# Building an antibody interface on an acidic, methionine-studded fibronectin domain

The target is a fibronectin type III domain-containing protein from a Deltaproteobacteria bacterium. The site poses a mixed chemical problem. Its strands offer greasy surface (Met57, Leu59, Val70, Met96, Met98) beside polar His55, Thr72 and Gln79. Acids run through it: Asp22, Asp51, Glu53, Asp54, Asp69, Asp74 and Glu103. Flexible-looking loop residues such as Gly21, Asn76 and Gly77 sit at the edges. A binder has to cover the grease without leaving charges poorly matched.

Nothing here was tested at the bench: the structures and the effects on binding are all model predictions.

Target sequence: MRSVIFVAILGLVAACGSEHGDAAAPPVAPTNLAVSNVGGGGHLTWKDNSDNEDHFMVLRKPMGGAYDDVATVDFNGTQYHDSSVVTGTTYVYQIMAMNSAGETTSNEVTFTP

The binder is an antibody Fv, numbered sequentially along each chain, VH and VL.

Starting design: VH: EVQLVQSGAEVKKPGASVKVSCKASGYTFTSYFMYWVRQAPGQGLEWIGEIFISRGLKNFNEKFKSRATLTVDTSTSTAYLELSSLRSEDTAVYYCARKSRKDYWGQGTLVTVSS VL: DIQMTQSPSSLSASVGDRVTITCKASQNIYGELAWFQQKPGKAPKGLIYSASILQSGVPSRFSGSGSGTDFTLTISSLQPEDFATYYCQQLATGSRTFGQGTKVEIK

The predicted pose of the binder on its target:
């Protein structure tokens, strides 16, 4: 009873929160991250499952390496084109949805240009 | 209430540096981009750079990359733009802005560079 | 760097007119474009991001469209408070380039 009411209240606040400042809850994670070869670059697409993210961060790592912050995408964005990849190198991508309350990450995808 | 309050007007000679401050309030300072833009008198907007404090991410317009420094002081929730090797064409109003689903802008800081 | 070219550089219009401003990118920016309004002596105000999404509190008479290289800001029925200068900005790369601006003046 108390937990259900608290969750419902947080959900409503999160849906309305960003007009004056900080978000009440993290974004719901993006899903369905996919990558295709477009012009020798990696073209990313994903499903935006939230209405309270401030940005998406494009995370990329070479296989076996550590993630770097490659780019930001504005809220409600669902795509990014990575023209900085090196032919023959295998990369792993992940999309992070972000607001002031936290961060959530998509599935990973692997791409060799 | 989200507010960005910038430092006062500056008059500088060519070759000097200027450091413009932008004090933030009403939000979690480290969780947003701080964006810097300038506008010379009678001219359009020119993006200088941005900083995302919690991740240490900085991006610069190539035009300014060698002369512009973006820093923050998280204890005072203050962002700084420093521009070195000033020239007369650096005379402009300098703005900070918080970029998110709703943007908030500082009031602007006039920097005048004259001999 | 990506160059952003606005057309026209200025225009004269009357209250109630439909106004269309275009912005052209020198290379594909997909949908990573914002529009700003600026009145004399004031800081810019964000209007549209991701080419077509209105910022909170922006009147529905403002709309944006386009993808790739060609983008449009439309004001469906110009109001007295809309006389201002309008800028596009690309956000696809780290250069974050503004267009040169379009001044909308009273006829």
């Amino acid at each position: 009873m108390r937990s259900v009411i608290f969750v419902a209240i947080l959900g409503l606040v999160a849906a309305c929160g960003s007009e004056h400042g900080d978000a009440a809850a993290p974004p719901v994670a993006p899903t369905n991250l996919a990558v295709s070869n477009v012009g020798g670059g990696g073209h990313l697409t994903w499903k935006d499952n939230s209405d309270n993210e401030d940005h998406f961060m494009v995370l990329r790592k070479p296989m076996g390496g550590a993630y770097d912050d490659v780019a930001t995408v504005d809220f409600n964005g669902t795509q990014y084109h990575d023209s900085s990849v090196v032919t023959g190198t295998t990369y792993v991508y992940q999309i992070m949805a972000m607001n002031s309350a936290g961060e959530t990450t998509s599935n990973e995808v692997t791409f060799t240009p | 209430e989200v507010q960005l309050v910038q430092s006062g007007a500056e008059v500088k000679k060519p070759g000097a540096s200027v450091k413009v401050s932008c004090k933030a309030s009403g939000y979690t300072f480290t969780s947003y981009f701080m964006y810097w833009v300038r506008q010379a008198p009678g001219q359009g907007l020119e993006w200088i750079g941005e900083i995302f404090i919690s991740r240490g991410l900085k991006n610069f317009n190539e035009k300014f990359k060698s002369r512009a420094t973006l820093t923050v002081d998280t204890s005072t929730s203050t962002a700084y733009l420093e521009l070195s090797s000033l020239r007369s064409e650096d005379t402009a109003v300098y703005y900070c802005a918080r970029k998110s689903r709703k943007d908030y802008w500082g009031q602007g800081t006039l920097v005048t560079v004259s001999s | 760097d990506i160059q952003m070219t606005q057309s026209p550089s200025s225009l004269s219009a009357s209250v109630g007119d439909r106004v269309t401003i275009t912005c052209k990118a020198s290379q594909n920016i997909y949908g990573e474009l914002a529009w700003f309004q600026q009145k004399p002596g004031k800081a810019p105000k964000g209007l549209i991001y991701s080419a077509s999404i209105l910022q909170s509190g922006v009147p529905s008479r403002f709309s944006g469209s386009g993808s790739g290289t060609d983008f449009t800001l439309t004001i469906s029925s110009l109001q007295p408070e809309d006389f201002a200068t309008y800028y596009c900005q690309q956000l696809a790369t780290g250069s974050r380039t503004f267009g040169q601006g379009t001044k909308v003046e009273i006829k």

Each variant below is compared with the parent, meaning the best design so far.

## VH T28Y

This CDR-H1 swap is predicted to impair binding, so the parent stays. In the parent, VH Thr28 hydrogen-bonds to target Asp22 through both its backbone and its side chain. Tyr28 keeps the backbone bond but only rests its ring against Asp22. New contacts to target His20 appear from VH Val2 and Arg98, while VH Tyr32 loses its hydrogen bond to Ser100. A likely reason is that a bulky ring is a poor exchange for a small hydroxyl side chain already bonded to an acid.

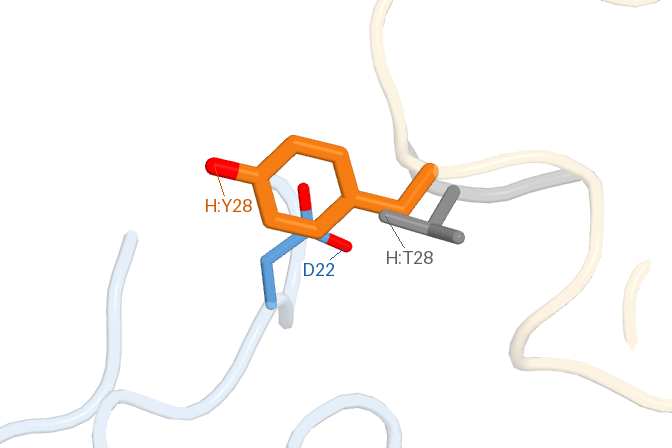
Close-up of VH T28Y beside target Asp22, with the old side chain in gray, the new one in orange and the target in blue. In every panel, a dashed line is a polar contact in that particular model; the text counts only contacts that most of the models share.

## VH L57F

The modelled interface improves with this CDR-H2 swap, and the variant becomes the parent. VH Leu57 touches only Met57 of the target. Phe57 covers Met57 and also reaches Asp69 and Thr72. That outweighs some losses elsewhere, including a hydrogen bond from VH Tyr32 to Ser100 and one from VL Ser50 to the backbone of Phe75. The larger nonpolar side chain probably helps by covering more of the strand surface.

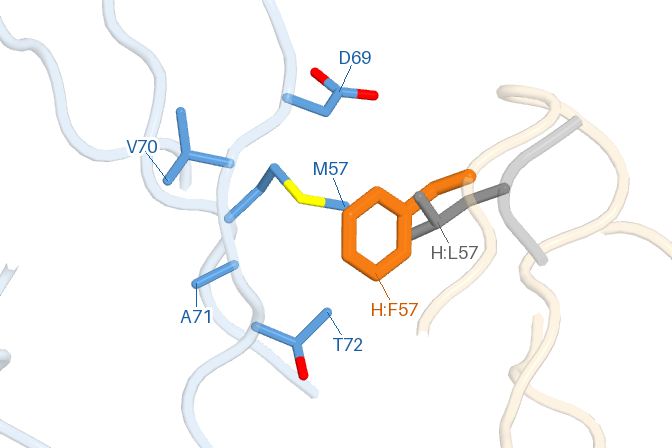
Close-up of VH L57F with target Met57, Asp69, Val70, Ala71 and Thr72.

## VH R101P and K102D with VL Y30F and Y49I

Together, these two CDR-H3 swaps, one CDR-L1 swap and one VL framework swap are predicted to destabilize the complex severely. The parent is kept. There, VH Arg101 forms a salt bridge with target Glu53, hydrogen-bonds to the backbone of Asp51 and Glu53, and lies against Asn52 and Phe75. VH Lys102 makes only slight contact with Glu19. VL Tyr30 covers His43, Gln79 and His81, and VL Tyr49 covers Phe75. The model can't place this variant reliably, so its new contacts can't be read. Losing the positive charge at VH 101 is a plausible contributor, but four swaps came at once and the blame can't be divided.

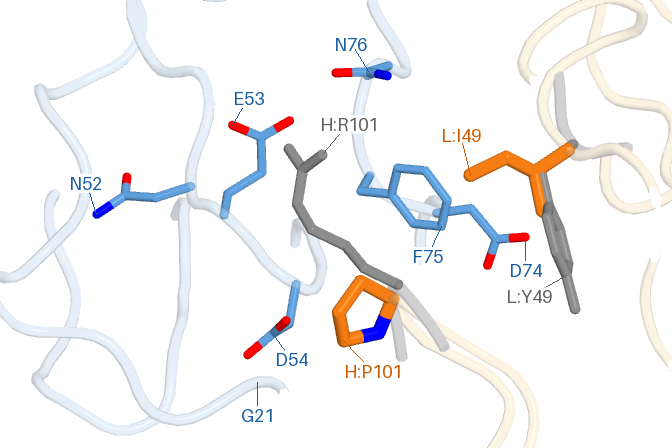
Close-up of VH R101P and VL Y49I, laid onto the earlier design's pose, near target Glu53, Asp54, Asp74 and Phe75.

## VL Y30D

This CDR-L1 swap makes no clear difference in the prediction, and the parent stays. VL Tyr30 spreads over target His43, Gln79 and His81, whereas Asp30 touches only Gln79. Around it, VL Glu32 gains a hydrogen bond to the backbone of Gly77, VL Ser50 gains one to Asn76, and VL Leu91 settles against Asp74. These gains may offset the lost ring contacts.

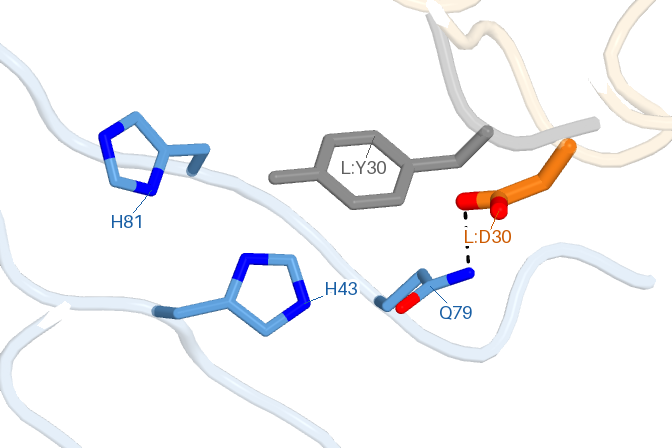
Close-up of VL Y30D with target His43, Gln79 and His81.

## VL S50F

This CDR-L2 swap comes out level with the parent, which is retained. VL Ser50 makes only glancing contact with target Phe75. Phe50 gains real contact with Val73, Asp74 and Gly77, yet the prediction doesn't move. One possible reason is that an acid and a glycine offer a nonpolar ring little to gain from.

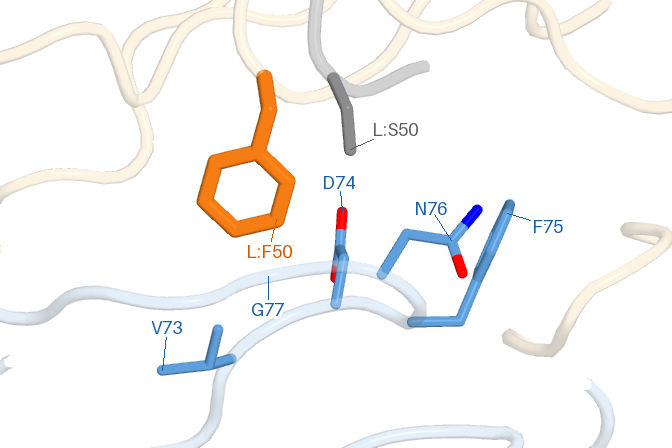
Close-up of VL S50F with target Val73, Asp74, Phe75, Asn76 and Gly77.

## VL E32Q

In CDR-L1, this swap comes out ahead in the prediction and is carried forward. The direct contacts are light both before and after: VL Glu32 grazes target Val73 and Gln79, and Gln32 also brushes Asp74 and Gly77. VL Ser50 gains a hydrogen bond to the backbone of Phe75. The likeliest explanation is charge, since glutamine is close to glutamate in size but puts no negative charge near target Asp74.

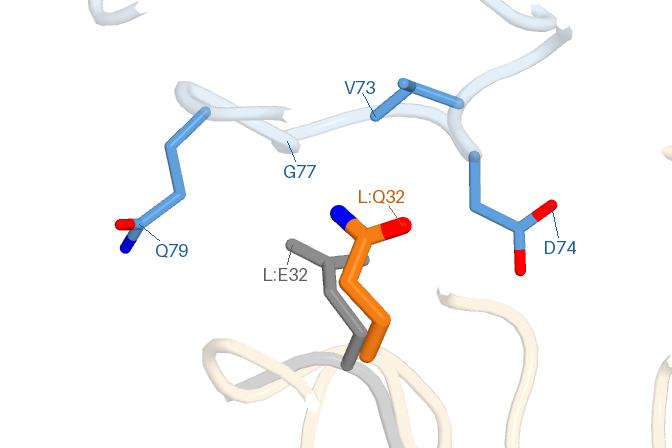
Close-up of VL E32Q with target Val73, Asp74, Gly77 and Gln79.

## VH F57V

Returning to CDR-H2, this swap underperforms in silico, and the parent keeps VH Phe57. The phenylalanine covers target Met57, Asp69, Ala71 and Thr72, while Val57 reaches only Met57 and Asp69. The variant does pick up other contacts: VH Tyr32 bonds to Ser100, VH Phe33 meets Met57, and VH Arg101 bonds to Asn76. They don't make up the difference. Like L57F, this result suggests that the site rewards a large nonpolar side chain here.

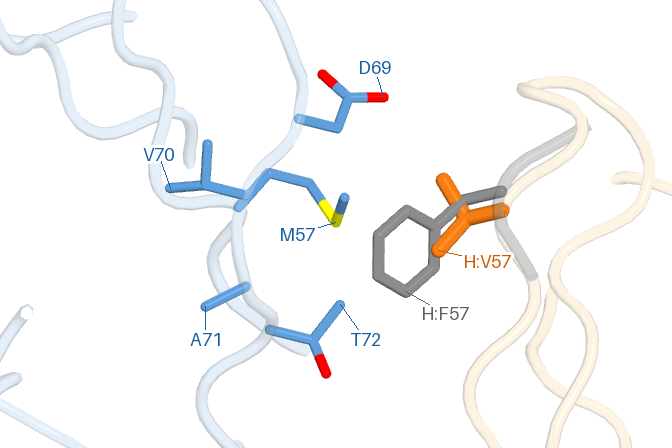
Close-up of VH F57V with target Met57, Asp69, Val70, Ala71 and Thr72.

## VH G26A, Y32W and R101S with VL L91I

This combination of two CDR-H1 swaps, one in CDR-H3 and one in CDR-L3 falls far behind in the prediction. The parent is unchanged. VH Tyr32 had hydrogen-bonded to target Asp22 and to the backbone of Gly21 and Asp22, besides lying against Ser100; Trp32 instead contacts Gly21 and Asp54 without those bonds. VH Ser101 keeps contact with Phe75 but loses the salt bridge to Glu53 and the backbone hydrogen bonds. VH Ala26 still only grazes His20, and VL Ile91 still covers Asp74. Lost polar contacts at VH 32 and 101 are the obvious suspects, though the variant can't separate them.

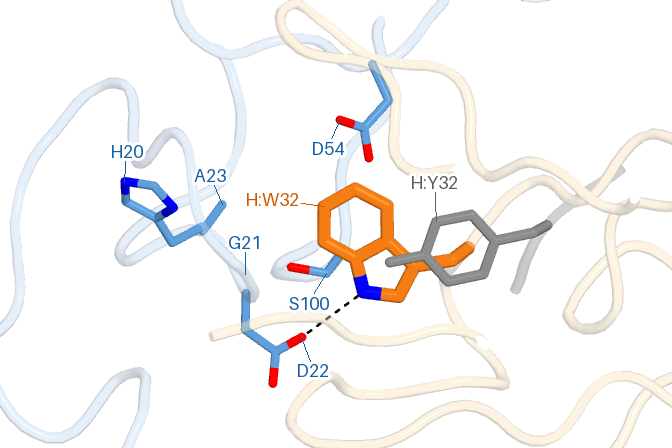
Close-up of VH Y32W with target His20, Gly21, Asp22, Ala23, Asp54 and Ser100.

## VH S31R, F33D, E50R and R101Q

These four swaps, two in CDR-H1 and one each in CDR-H2 and CDR-H3, are together predicted to impair binding heavily, so the parent stands. The whole pose shifts. VH Arg31 still touches target Ser100. VH Asp33 trades the phenylalanine's cover of His55 and Thr72 for a hydrogen bond to Thr72, and VH Arg50 gains a salt bridge with Asp69. VH Gln101 keeps a hydrogen bond to the backbone of Glu53 and contact with Phe75, but loses the salt bridge to Glu53. VH Thr28 and Tyr32 also lose their bonds to Asp22. The new salt bridge evidently isn't enough, but no single swap can be blamed.

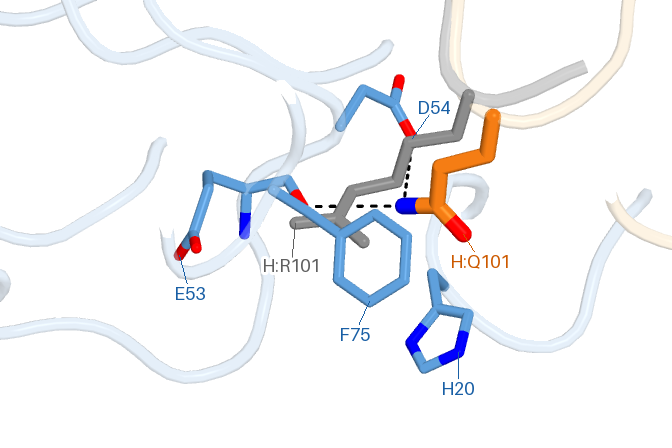
Close-up of VH R101Q, with the old binder laid onto the new pose, near target His20, Glu53, Asp54 and Phe75.

## VH R101L

This lone CDR-H3 swap is predicted to destabilize the complex by a wide margin, and the parent keeps its arginine. VH Leu101 still lies against target Asn52 and Phe75, as VH Arg101 did. Gone are the salt bridge to Glu53 and the hydrogen bonds to the backbone of Asp51 and Glu53. Because this variant changes nothing else, it isolates the effect: leucine fills space but can't supply charge or hydrogen bonds to this acidic loop.

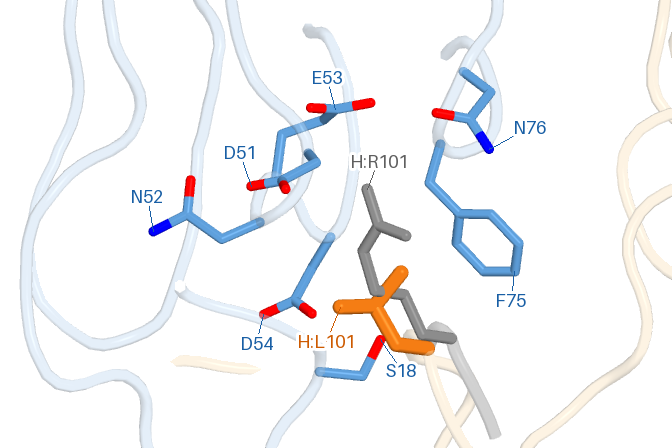
Close-up of VH R101L with target Asp51, Asn52, Glu53, Asp54, Phe75 and Asn76.

## VL Y30T

Another swap at this CDR-L1 position, and binding is predicted to hold steady; the parent stays. VL Tyr30 contacts target His43 and Gln79, while Thr30 keeps only Gln79. As with Y30D, losing the ring costs little in the prediction, which suggests that its contacts contribute little here.

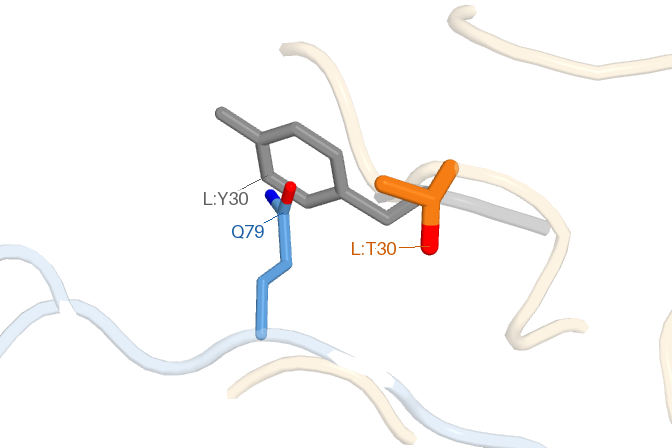
Close-up of VL Y30T, with the old binder laid onto the new pose, near target Gln79.

## VH F33I

This CDR-H1 swap outperforms the parent in silico and replaces it. VH Ile33 covers the same two target residues as Phe33 did, His55 and Thr72. Nearby, VH Glu50 gains a hydrogen bond to Thr72, VH Phe52 reaches Met57, and VH Arg101 adds contact with Glu53. In return, VH Arg55 loses its salt bridge with Glu103 and its contact with Met96, and VL Ser50 loses its bond to the backbone of Phe75. The smaller side chain may suit its neighbours better, but these mixed changes don't prove it.

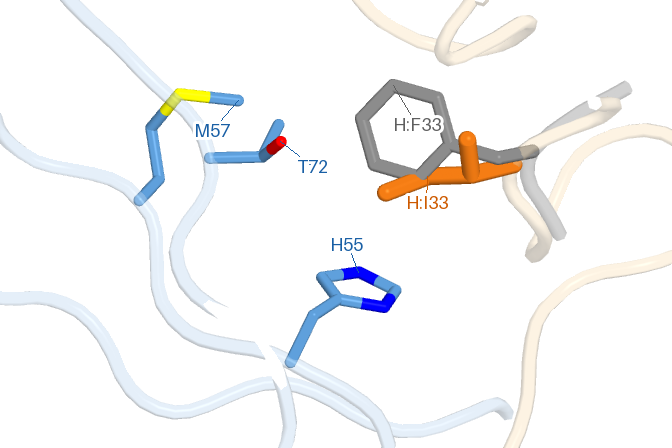
Close-up of VH F33I with target His55, Met57 and Thr72.

## VH K99R, K102R and D103E with VL S95P

Three CDR-H3 swaps and one in CDR-L3 leave the prediction essentially where it was, so none is adopted. VH Arg99 keeps the lysine's salt bridge with target Asp74, adds a hydrogen bond from its own backbone to His55, and touches His55 and Phe75. VH Arg102 only grazes Ser18 and Glu19. VH Glu103 and VL Pro95, like the residues they replace, have no steady contact. VH Arg55 regains its salt bridge with Glu103. The conserved positive charge at VH 99 may explain why so little changes.

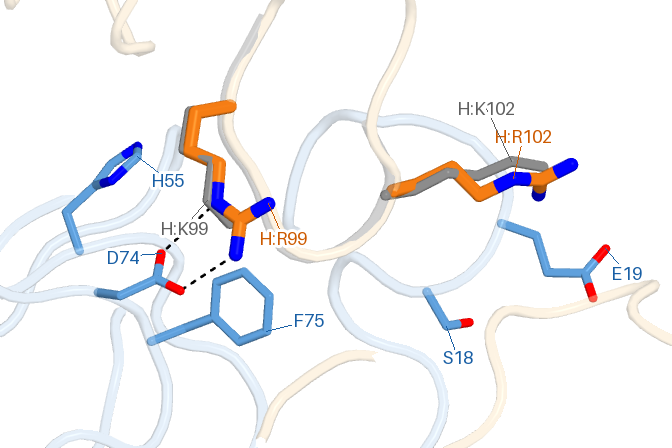
Close-up of VH K99R and K102R with target Ser18, Glu19, His55, Asp74 and Phe75.

## VH K99R

Alone, this CDR-H3 swap is predicted to be neutral, and the parent keeps its lysine. VH Arg99 again holds the salt bridge with target Asp74 and gains the backbone bond to His55. VH Arg55 pairs with Glu103, but VH Arg101 loses contact with Glu53 and a backbone hydrogen bond to Asp54, and VL Ser50 loses its bond to Asn76. Either basic residue seems able to answer Asp74.

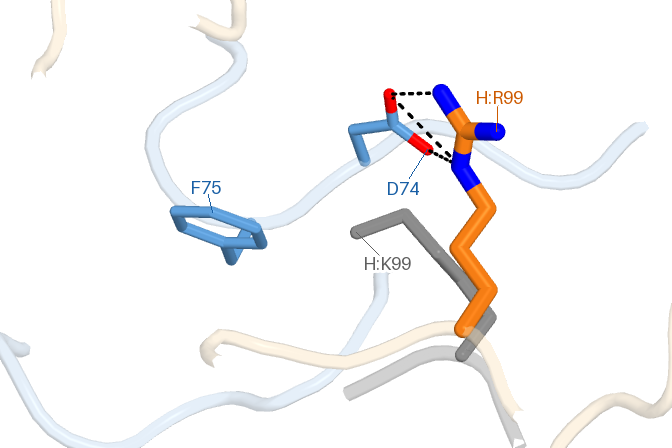
Close-up of VH K99R with target Asp74 and Phe75.

## VH K99R and K102R with VL I53T and S95T

This set, spanning CDR-H3, CDR-L2 and CDR-L3, also ends up on par with the parent, which stays. VH Arg99 retains the salt bridge with target Asp74. VH Arg102 loses even the lysine's slight contact with Glu19, VL Thr53 grazes Asn76 as the isoleucine did, and VL Thr95 has no steady contact. Most of these positions sit at the fringe, which fits the flat result.

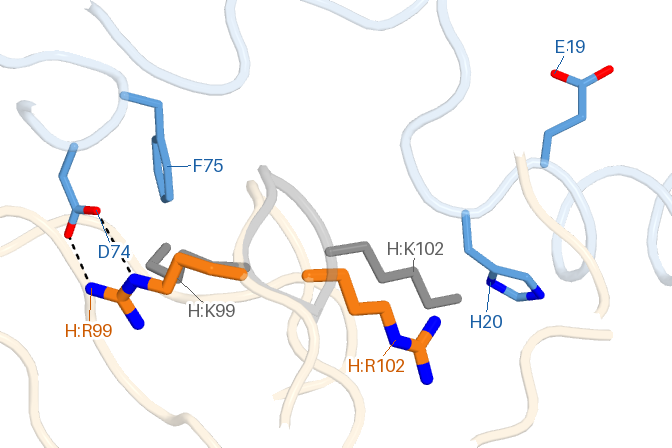
Close-up of VH K99R and K102R with target Glu19, His20, Asp74 and Phe75.

## VH S31A and F52L with VL Y30Q and A92E

With one swap in each of CDR-H1, CDR-H2, CDR-L1 and CDR-L3, this variant is predicted to stabilize the complex and becomes the parent. VH Ala31 still touches target Ser100. VH Leu52 keeps His55 and Met98 but gives up Met57. VL Gln30 stays against Gln79, and VL Glu92, where alanine had no steady contact, now hydrogen-bonds to Gln79. VH Ser100 and Arg101 lose some contacts with Asp54 and Glu53. The new polar bond is a reasonable candidate for the gain, but the four swaps aren't separated.

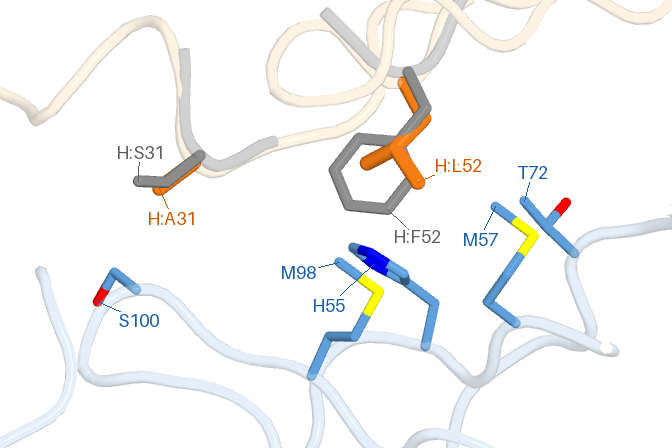
Close-up of VH S31A and F52L with target His55, Met57, Thr72, Met98 and Ser100.

## VH T28D, I33L and S100N with VL L91Y

Two CDR-H1 swaps, one in CDR-H3 and one in CDR-L3 together come out behind in the prediction, and the parent holds. VH Asp28 bonds to target Asp22 through its backbone, no longer through its side chain. VH Leu33 only skims His55 and Thr72, which Ile33 covered firmly. VH Asn100 gains a hydrogen bond to Asp54, VL Tyr91 still covers Asp74, and VL Arg96 pairs with Asp74. Placing an acid beside Asp22 is one plausible cost, though the swaps can't be ranked.

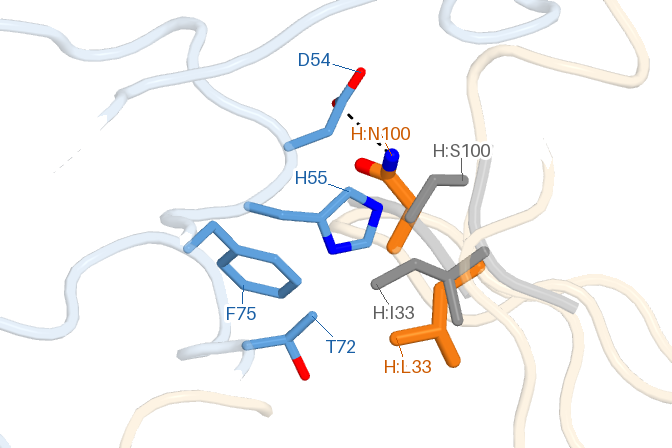
Close-up of VH I33L and S100N with target Asp54, His55, Thr72 and Phe75.

## The best design

The overall best is the variant carrying VH S31A and F52L with VL Y30Q and A92E, on top of the earlier VH L57F and F33I and VL E32Q. It is predicted to bind far better than the starting design, and the model is confident in its interface.

Best design: VH: EVQLVQSGAEVKKPGASVKVSCKASGYTFTAYIMYWVRQAPGQGLEWIGEILISRGFKNFNEKFKSRATLTVDTSTSTAYLELSSLRSEDTAVYYCARKSRKDYWGQGTLVTVSS VL: DIQMTQSPSSLSASVGDRVTITCKASQNIQGQLAWFQQKPGKAPKGLIYSASILQSGVPSRFSGSGSGTDFTLTISSLQPEDFATYYCQQLETGSRTFGQGTKVEIK

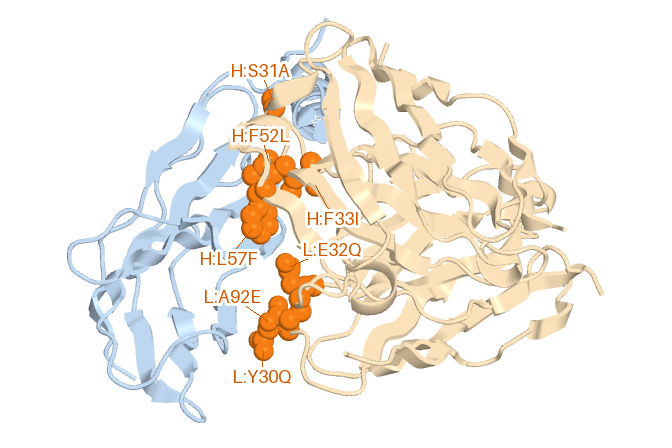
The whole final complex, with the target in pale blue, the binder in pale orange and the side chains that differ from the start as orange spheres.

## What this target wants from a binder

The predictions favor a VH-centred interface anchored by arginine at VH 101. Its charge and hydrogen bonds answer Glu53 and the backbone around it. Leucine alone fails badly there, and proline, serine and glutamine all appear in variants that fare much worse, though alongside other swaps.

At VH 57, they favor a large nonpolar side chain: phenylalanine beats both leucine and valine over Met57 and the neighbouring strand. At VH 33, isoleucine beats phenylalanine; aspartate and leucine appear only in losing combinations, so the case against them is weaker. VH 99 wants a positive charge facing Asp74, and lysine and arginine serve about equally.

Near Asp22, VH 28 favors small, polar threonine over tyrosine, and aspartate looks doubtful. Tyrosine at VH 32 makes useful-looking polar contacts there, though tryptophan was tried only in company.

On VL, neutral glutamine at position 32 is favored over glutamate. Position 30 is tolerant, and extra bulk at position 50 brings no clear gain. Glutamate at VL 92, bonded to Gln79, is promising but unproven alone, as are VH Ala31 and Leu52.

The main things to avoid are losing the arginine at VH 101, shrinking VH 57, and adding negative charge beside the target's acids without a partner for it. More contacts don't guarantee a better prediction; what counts is whether their chemistry matches the surface they meet.